The target is a serine/threonine protein kinase from the Terrabacteria group, possibly just one domain of it. The binder is a 66-residue minibinder. All structures and outcomes here come from a prediction model rather than from measurement, and real binding may differ.

Target sequence: MADIQCPSCGLLHPDLGLPRPKGLLASGECYAASSQILSAFYLPALVSKRQYVVDAYACTHPDDTTRLGVQTTALCLMTLQLYMECGQAVAEGSAMHREMMQSRPDFFTPLARPPLGHLPTFQIFEGVLDTERGRLAREWAEQVWQAWSPHHAQVRAWNLRLVPHRVSS

Starting design: DDDLEWMFDNLEFELNDVESVADLIKRHLEKGEPGSESIQIQIDELIKDLDHLLNRIDQIIEYLKQ

Predicted structure:
Amino acid sequence: MADIQCPSCGLLHPDLGLPRPKGLLASGECYAASSQILSAFYLPALVSKRQYVVDAYACTHPDDTTRLGVQTTALCLMTLQLYMECGQAVAEGSAMHREMMQSRPDFFTPLARPPLGHLPTFQIFEGVLDTERGRLAREWAEQVWQAWSPHHAQVRAWNLRLVPHRVSS
Amino acid sequence: DDDLEWMFDNLEFELNDVESVADLIKRHLEKGEPGSESIQIQIDELIKDLDHLLNRIDQIIEYLKQ
């Protein structure tokens, strides 16, 4: 039985025929494995930090062929910018997305995928203690944000337009 | 109608998020671990996400009434 690769991150896995997630360029098997890692964040000490994982995964599996994919990449990069550059708490990441979605997304444009192959995968969370998961999630999300540096100016402009109160806080 | 299209785009994004949390709960129950603290937190988050989804639907309904 030959393994196949996730089209974005290159994760090797058996071909189980799992359906691909909507809005992400990911194999179904990669998404299922990442979801198992994400489930470990649903504990009182970790649930506030799950958006690091959600946003980092989305931004390492961008799908620029669908409206949902373009929007997902834009919104998840926008929250990364707020966490990393604007002091915004990751615990409020879902609320930030909802605020951003009070406006029309029709000005979001597909962003050219930067080199992402050097980034660690969600496998960095395998076998780690609960006390380390939050730190690793933040570090992974930070590396993802830095990998998107060619588009930082565009993402900053989107946040300034849509959530200016979060930028200047 | 461009306004309606973006409203459905936003609804699809939030629906996808709800489906993701529901999938986590389904996998947890299939492993036979009901009543765990983790699944209770997942259910609490799903309820919040559903409430926000319903608010998005109300926004669309109000737009259609004009």

The binder lays two helices against the target. On helix 1, F13 sits among the target's L68, T72, L75, H97 and M101, W6 rests near the target's R104, and acidic side chains pair with the target's R67 and R104. Farther along, binder L24 and helix 2 gather around the target's Y42, while binder H52 lies against the target's R98. Each mutant is made from the best design so far and compared with it.

Could F13W give the binder a tighter predicted hold on the target?

Result: No, the hold is predicted to be looser. Tryptophan keeps the target's T72, L75 and M101 but loses L68 and H97, and binder N10 gives up its hydrogen bonds to the target's Q71 and M101 backbone. The larger ring may fit this hydrophobic patch less well.

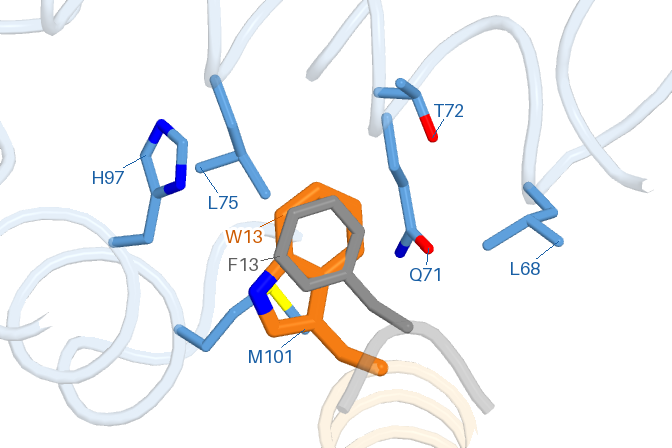
F13W near the target's L75, H97 and M101, with the old side chain gray, the new one orange and target residues blue. Only one of the repeated predictions is pictured each time, with dashes for its possible hydrogen bonds; some don't hold up in repeat predictions, and the text doesn't count them.

Which direction does modelled binding move with E14Q?

Result: Downward. This helix 1 replacement removes a negative charge and trades packing on the target's M101 for R98. Binder N10 again loses its hydrogen bonds. An acid may simply be the better neighbor for that arginine.

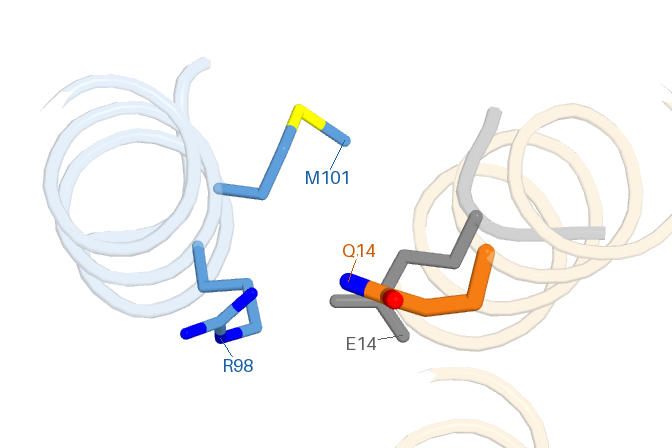
E14Q beside the target's R98 and M101.

Hypothetically, would E5I make this binder worse at binding the target or better?

Result: Worse, by prediction. Early in helix 1, glutamate forms a salt bridge with the target's R67, whereas isoleucine finds no lasting partner. Binder E14 gains a bridge to the target's R98, but N10's hydrogen bonds disappear, so the cost may extend beyond one charge pair.

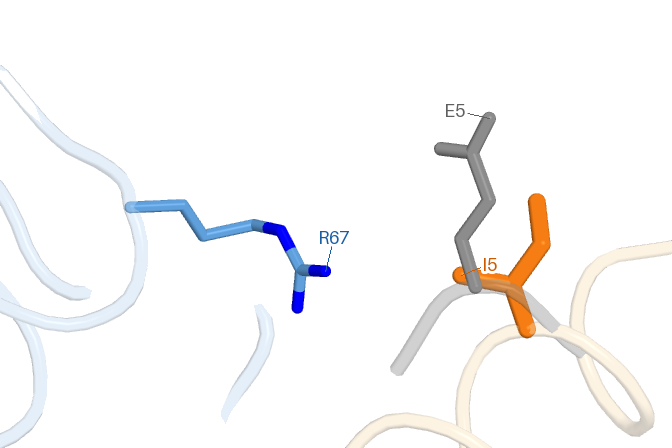
E5I and the target's R67.

Could F13T+K31S tighten the computed hold?

Result: No, it is predicted to be far looser. The model cannot place this binder with confidence, so there are no new contacts to read. Binder K31 only grazes the target's Q36 beforehand, which makes losing the well-packed F13 ring the likelier cause, though the replacements are not tested separately.

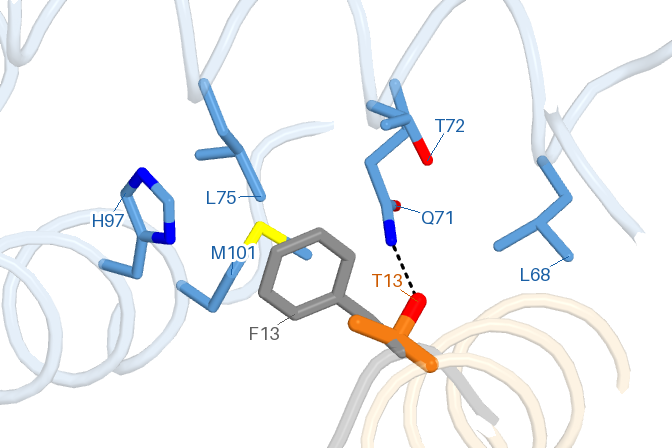
F13T with the target's L68, L75, H97 and M101.

Which way does predicted binding move with D2P+H52F?

Result: Upward, and both replacements are carried forward. At the binder's tip, proline drops a faint contact with the target's R104. On helix 2, phenylalanine packs on the target's R98 as histidine did, perhaps offering a better nonpolar face. Binder W6 also gains a hydrogen bond to the target's M101 backbone. Neither replacement can claim the credit alone.

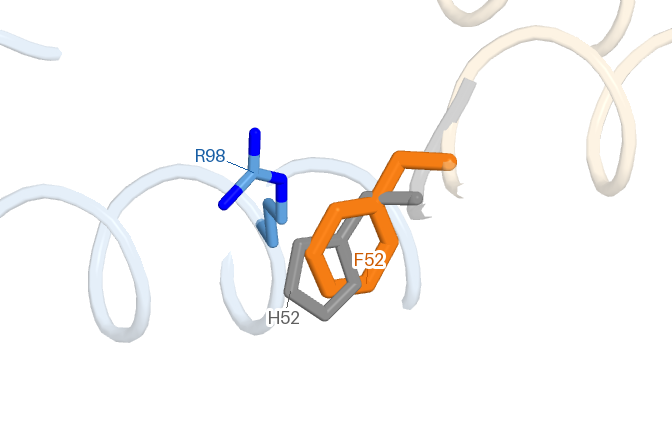
H52F beside the target's R98.

Would I41L+Q42M make the modelled binding worse or better?

Result: Better, and this pair stays too. On helix 2, leucine keeps the target's Y42, L43 and P44 and adds V47. Methionine keeps the target's Y42 and reaches S39, while binder E45 gains a hydrogen bond to that tyrosine. Fuller nonpolar packing around the ring is a plausible explanation.

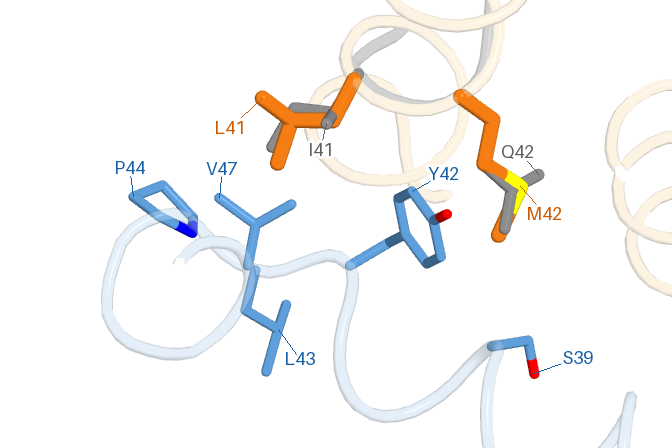
I41L+Q42M around the target's S39, Y42, L43, P44 and V47.

Could F13W+R27Y give a tighter hold in the model?

Result: No, the predicted hold stays similar, and neither is kept. Tryptophan adds the target's Q71 and T72 to phenylalanine's contacts. Later in helix 1, tyrosine keeps arginine's contact with the target's A32, adds S35 and makes a backbone hydrogen bond with Q36. The extra contacts bring no net gain.

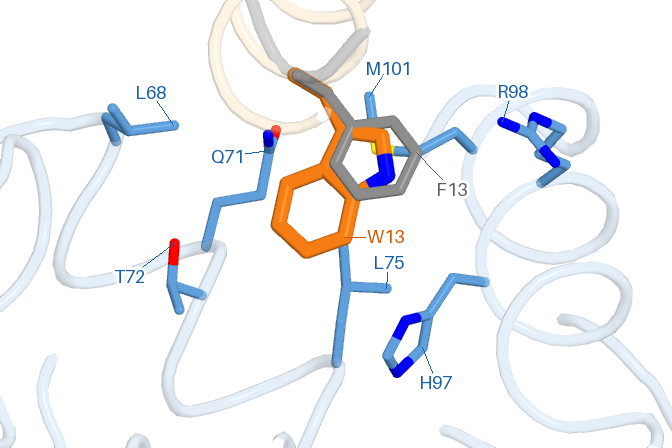
F13W among the target's Q71, T72, L75, H97 and M101.

Where does computed binding go with F13W+E14Q?

Result: Downward. In the best design so far, E14 forms a salt bridge with the target's R98, which neutral glutamine only brushes. Tryptophan adds a contact with the target's L68, yet the pair fares as each replacement did alone.

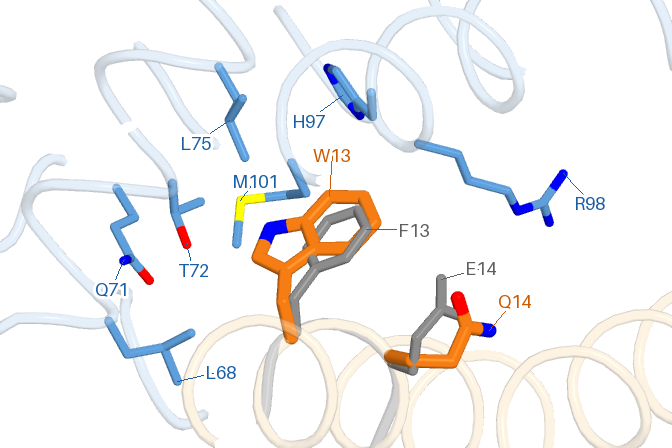
F13W+E14Q near the target's L68, H97, R98 and M101.

Hypothetically, would D3E+L24N leave binding worse or better?

Result: Neither, according to the prediction, so the pair is left behind. Glutamate preserves the salt bridge with the target's R104. Asparagine gives up leucine's packing on the target's S35, L38 and S39 but hydrogen-bonds to S35 and Y42. Polar contacts may be standing in for nonpolar ones.

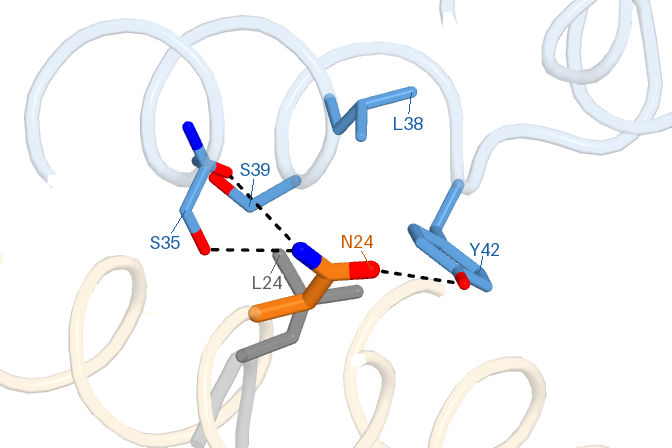
L24N with the target's S35, L38, S39 and Y42.

Could N16Y strengthen the predicted hold?

Result: No, the expected hold stays similar, and N16 remains. This helix 1 asparagine only skims the target's K22 and L68. Tyrosine does likewise and also grazes the target's L24, apparently finding nowhere to bury its ring.

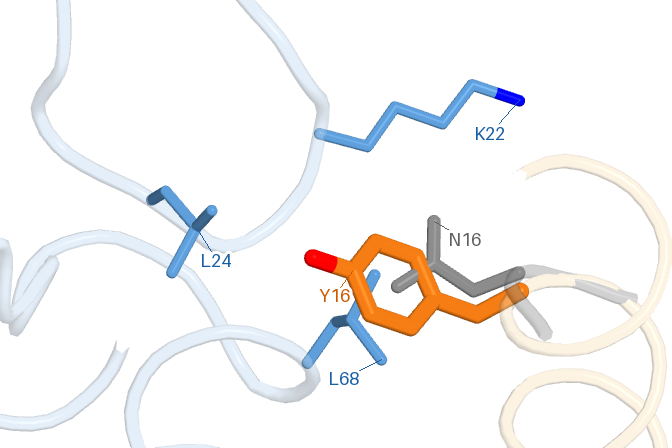
N16Y near the target's K22, L24 and L68.

Which direction does modelled binding take with R27Y alone?

Result: Upward, and it joins the best design so far. Arginine packs only on the target's A32, while tyrosine covers A32 and S35 and makes a backbone hydrogen bond with Q36. Binder D23 also gains a hydrogen bond to the target's Y31. A flat ring seems to suit these small residues, and F13W probably cancelled the benefit earlier.

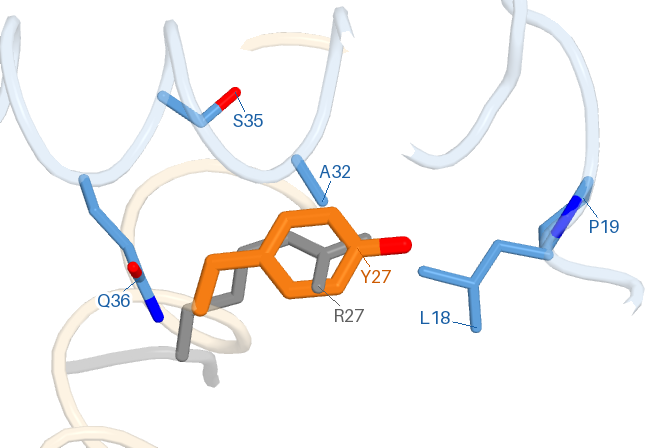
R27Y beside the target's A32, S35 and Q36.

Would E12Y+E45P make predicted binding worse or better?

Result: Far worse. On helix 1, tyrosine makes less contact with the target's L68 than glutamate did. Proline still packs on the target's Y42 but loses the hydrogen bond to it and the salt bridge with R50. Lacking a backbone NH, it may also distort helix 2, although the blame cannot be separated.

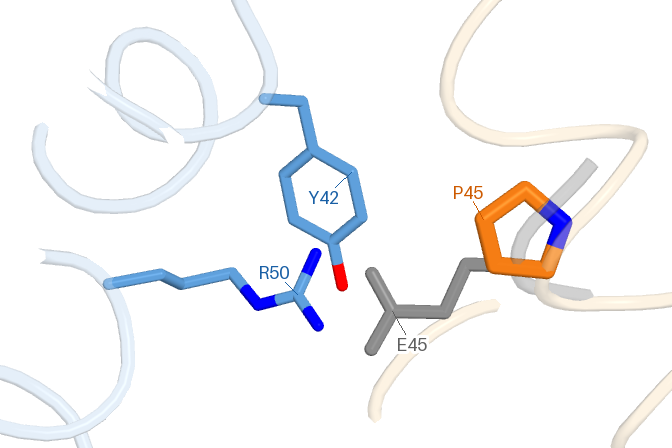
E45P by the target's Y42 and R50.

Could E5K+E45W tighten the modelled hold?

Result: No, the prediction stays about level, and neither is adopted. Lysine puts a positive charge near the target's R67, which E5 now scarcely reaches. Tryptophan replaces E45's polar bonds with packing across the target's Y42, V47 and R50. The salt bridge at binder position 45 therefore looks replaceable, at least in this pairing.

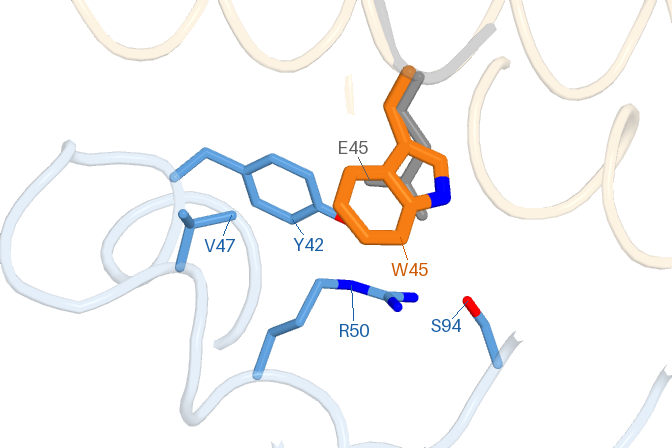
E45W with the target's Y42, V47 and R50.

Which way does expected binding move with E14L+D17Y?

Result: Sharply downward. Both helix 1 acids form salt bridges with the target's R98. Leucine instead packs on the target's M101, and tyrosine hydrogen-bonds to H97. Those contacts apparently cannot repay the loss of negative charge around the arginine.

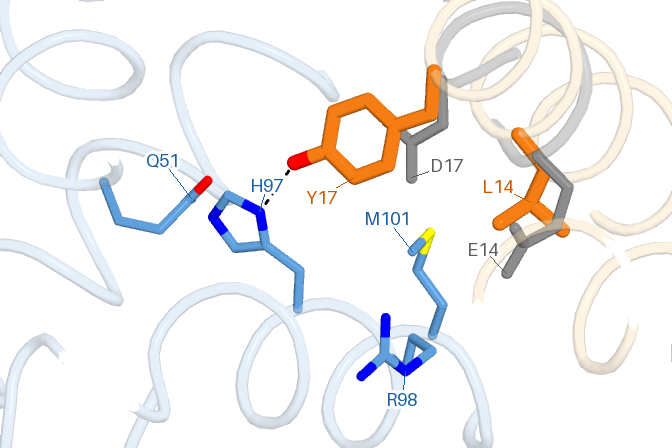
E14L+D17Y near the target's H97, R98 and M101.

Hypothetically, would W6Y+F13W make binding worse or better?

Result: Far worse, in the model. Tyrosine keeps the hydrogen bond to the target's M101 backbone and adds one at S103, its packing sliding from Q102 toward P105. Tryptophan at binder position 13 trades the target's R98 for L68, and binder D9 loses packing on the target's R67 and Q71. Changing both rings may unsettle this end of helix 1, though the contacts do not explain so large a drop.

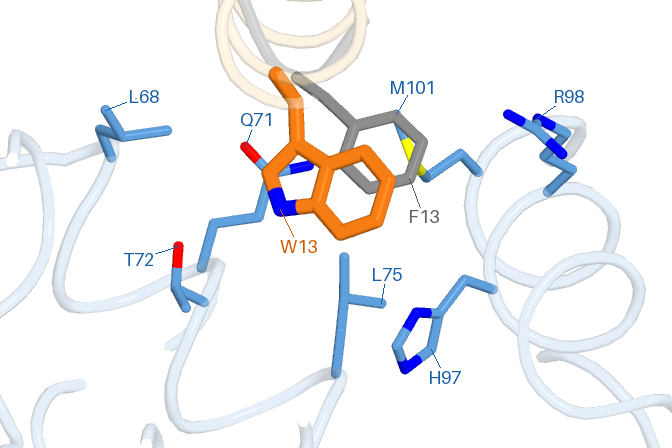
F13W among the target's L68, L75, H97, R98 and M101.

Could Y27T give the binder a firmer predicted hold?

Result: No, a looser one is predicted. Threonine leaves the target's A32 and S35 and only brushes Q36, while binder D23 loses its contacts with the target's Y31. A short side chain seems unable to cover the surface that the ring spans.

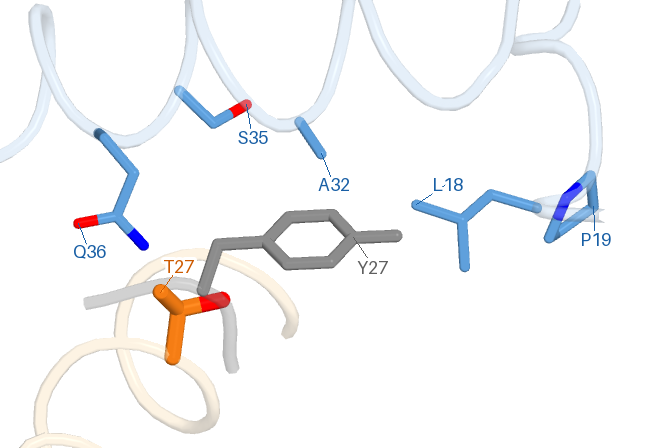
Y27T beside the target's A32, S35 and Q36.

Which direction does computed binding move with L24S+L41I?

Result: Steeply downward. Serine keeps the target's S39 and Y42 but loses L38, without the hydrogen bonds that asparagine made there. Restoring isoleucine at binder position 41 adds the target's P44 and V47, yet undoes part of an earlier favorable pair. Either replacement could contribute.

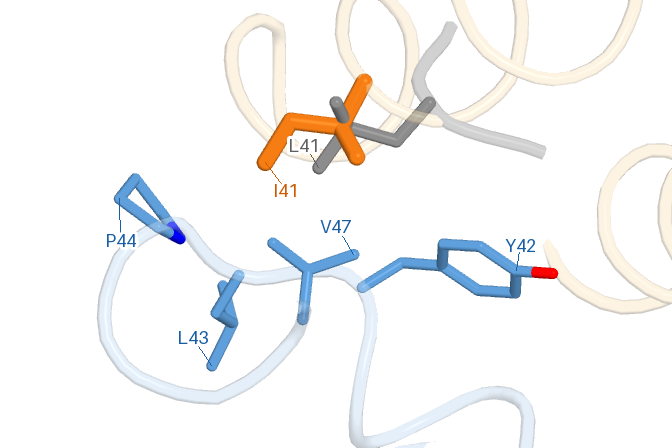
L41I with the target's Y42, L43, P44 and V47.

Would E19P+K31L make the modelled binding worse or better?

Result: Much worse. The binder shifts on the target. Proline loses E19's salt bridge with the target's K22 and lands against L38, S39 and Y42, while leucine loses K31's packing on the target's Q36. A proline in the middle of helix 1 may be what disturbs the fit.

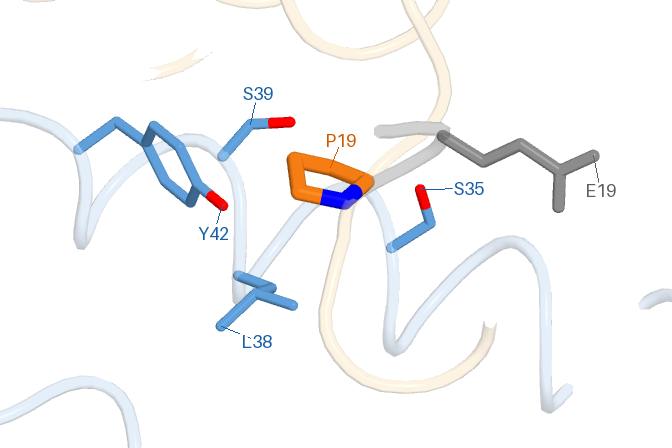
E19P near the target's L38, S39 and Y42, with the old binder laid onto the new pose.

Could E19D+R56Y tighten the predicted hold?

Result: No, it is expected to be far looser. Aspartate keeps the charge but seems too short to bridge to the target's K22. On helix 2, tyrosine exchanges a faint contact with the target's Q102 for a hydrogen bond to the M101 backbone. Binder W6 loses its own bond to that backbone, so the two may compete.

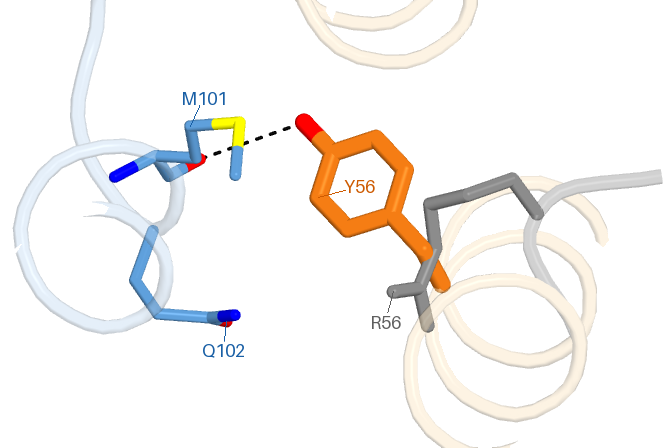
R56Y by the target's M101 and Q102.

The best design overall carries D2P+R27Y+I41L+Q42M+H52F. It is predicted to bind far better than the start, and its interface is modelled with confidence.

Final design: DPDLEWMFDNLEFELNDVESVADLIKYHLEKGEPGSESIQLMIDELIKDLDFLLNRIDQIIEYLKQ

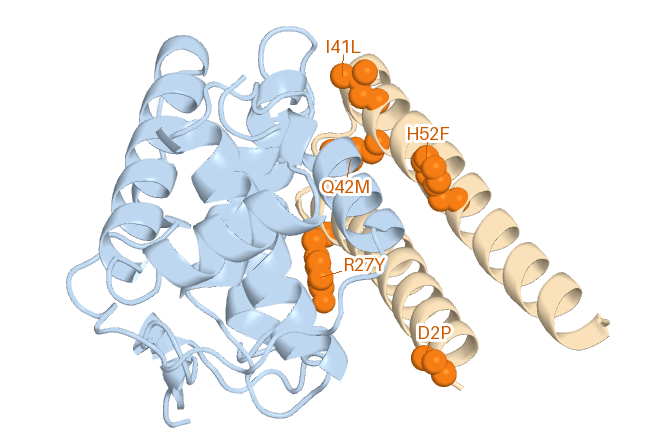
The final complex, with the target pale blue, the binder pale orange and the side chains that differ from the start as orange spheres.

For this target, the predictions favor aromatic side chains of the right size along helix 1. That means phenylalanine at binder position 13 against the target's L75, H97 and M101, and tyrosine at 27 over the target's A32 and S35. Binder W6 is worth keeping beside the target's M101 backbone and R104.

Around the target's Y42, the predictions favor nonpolar packing from binder L24, L41 and M42, with some room for asparagine at 24 or tryptophan at 45. They also favor acids facing the target's basic residues: binder E14 and D17 at R98, where F52 packs too, E19 at K22, and D3 and D9 at R104 and R67.

The changes to avoid are tryptophan at binder position 13, a short side chain at 27 and loss of the acid at 14. Threonine at 13, serine at 24, aspartate at 19 and prolines within the helices also look risky, although each is seen only alongside another replacement.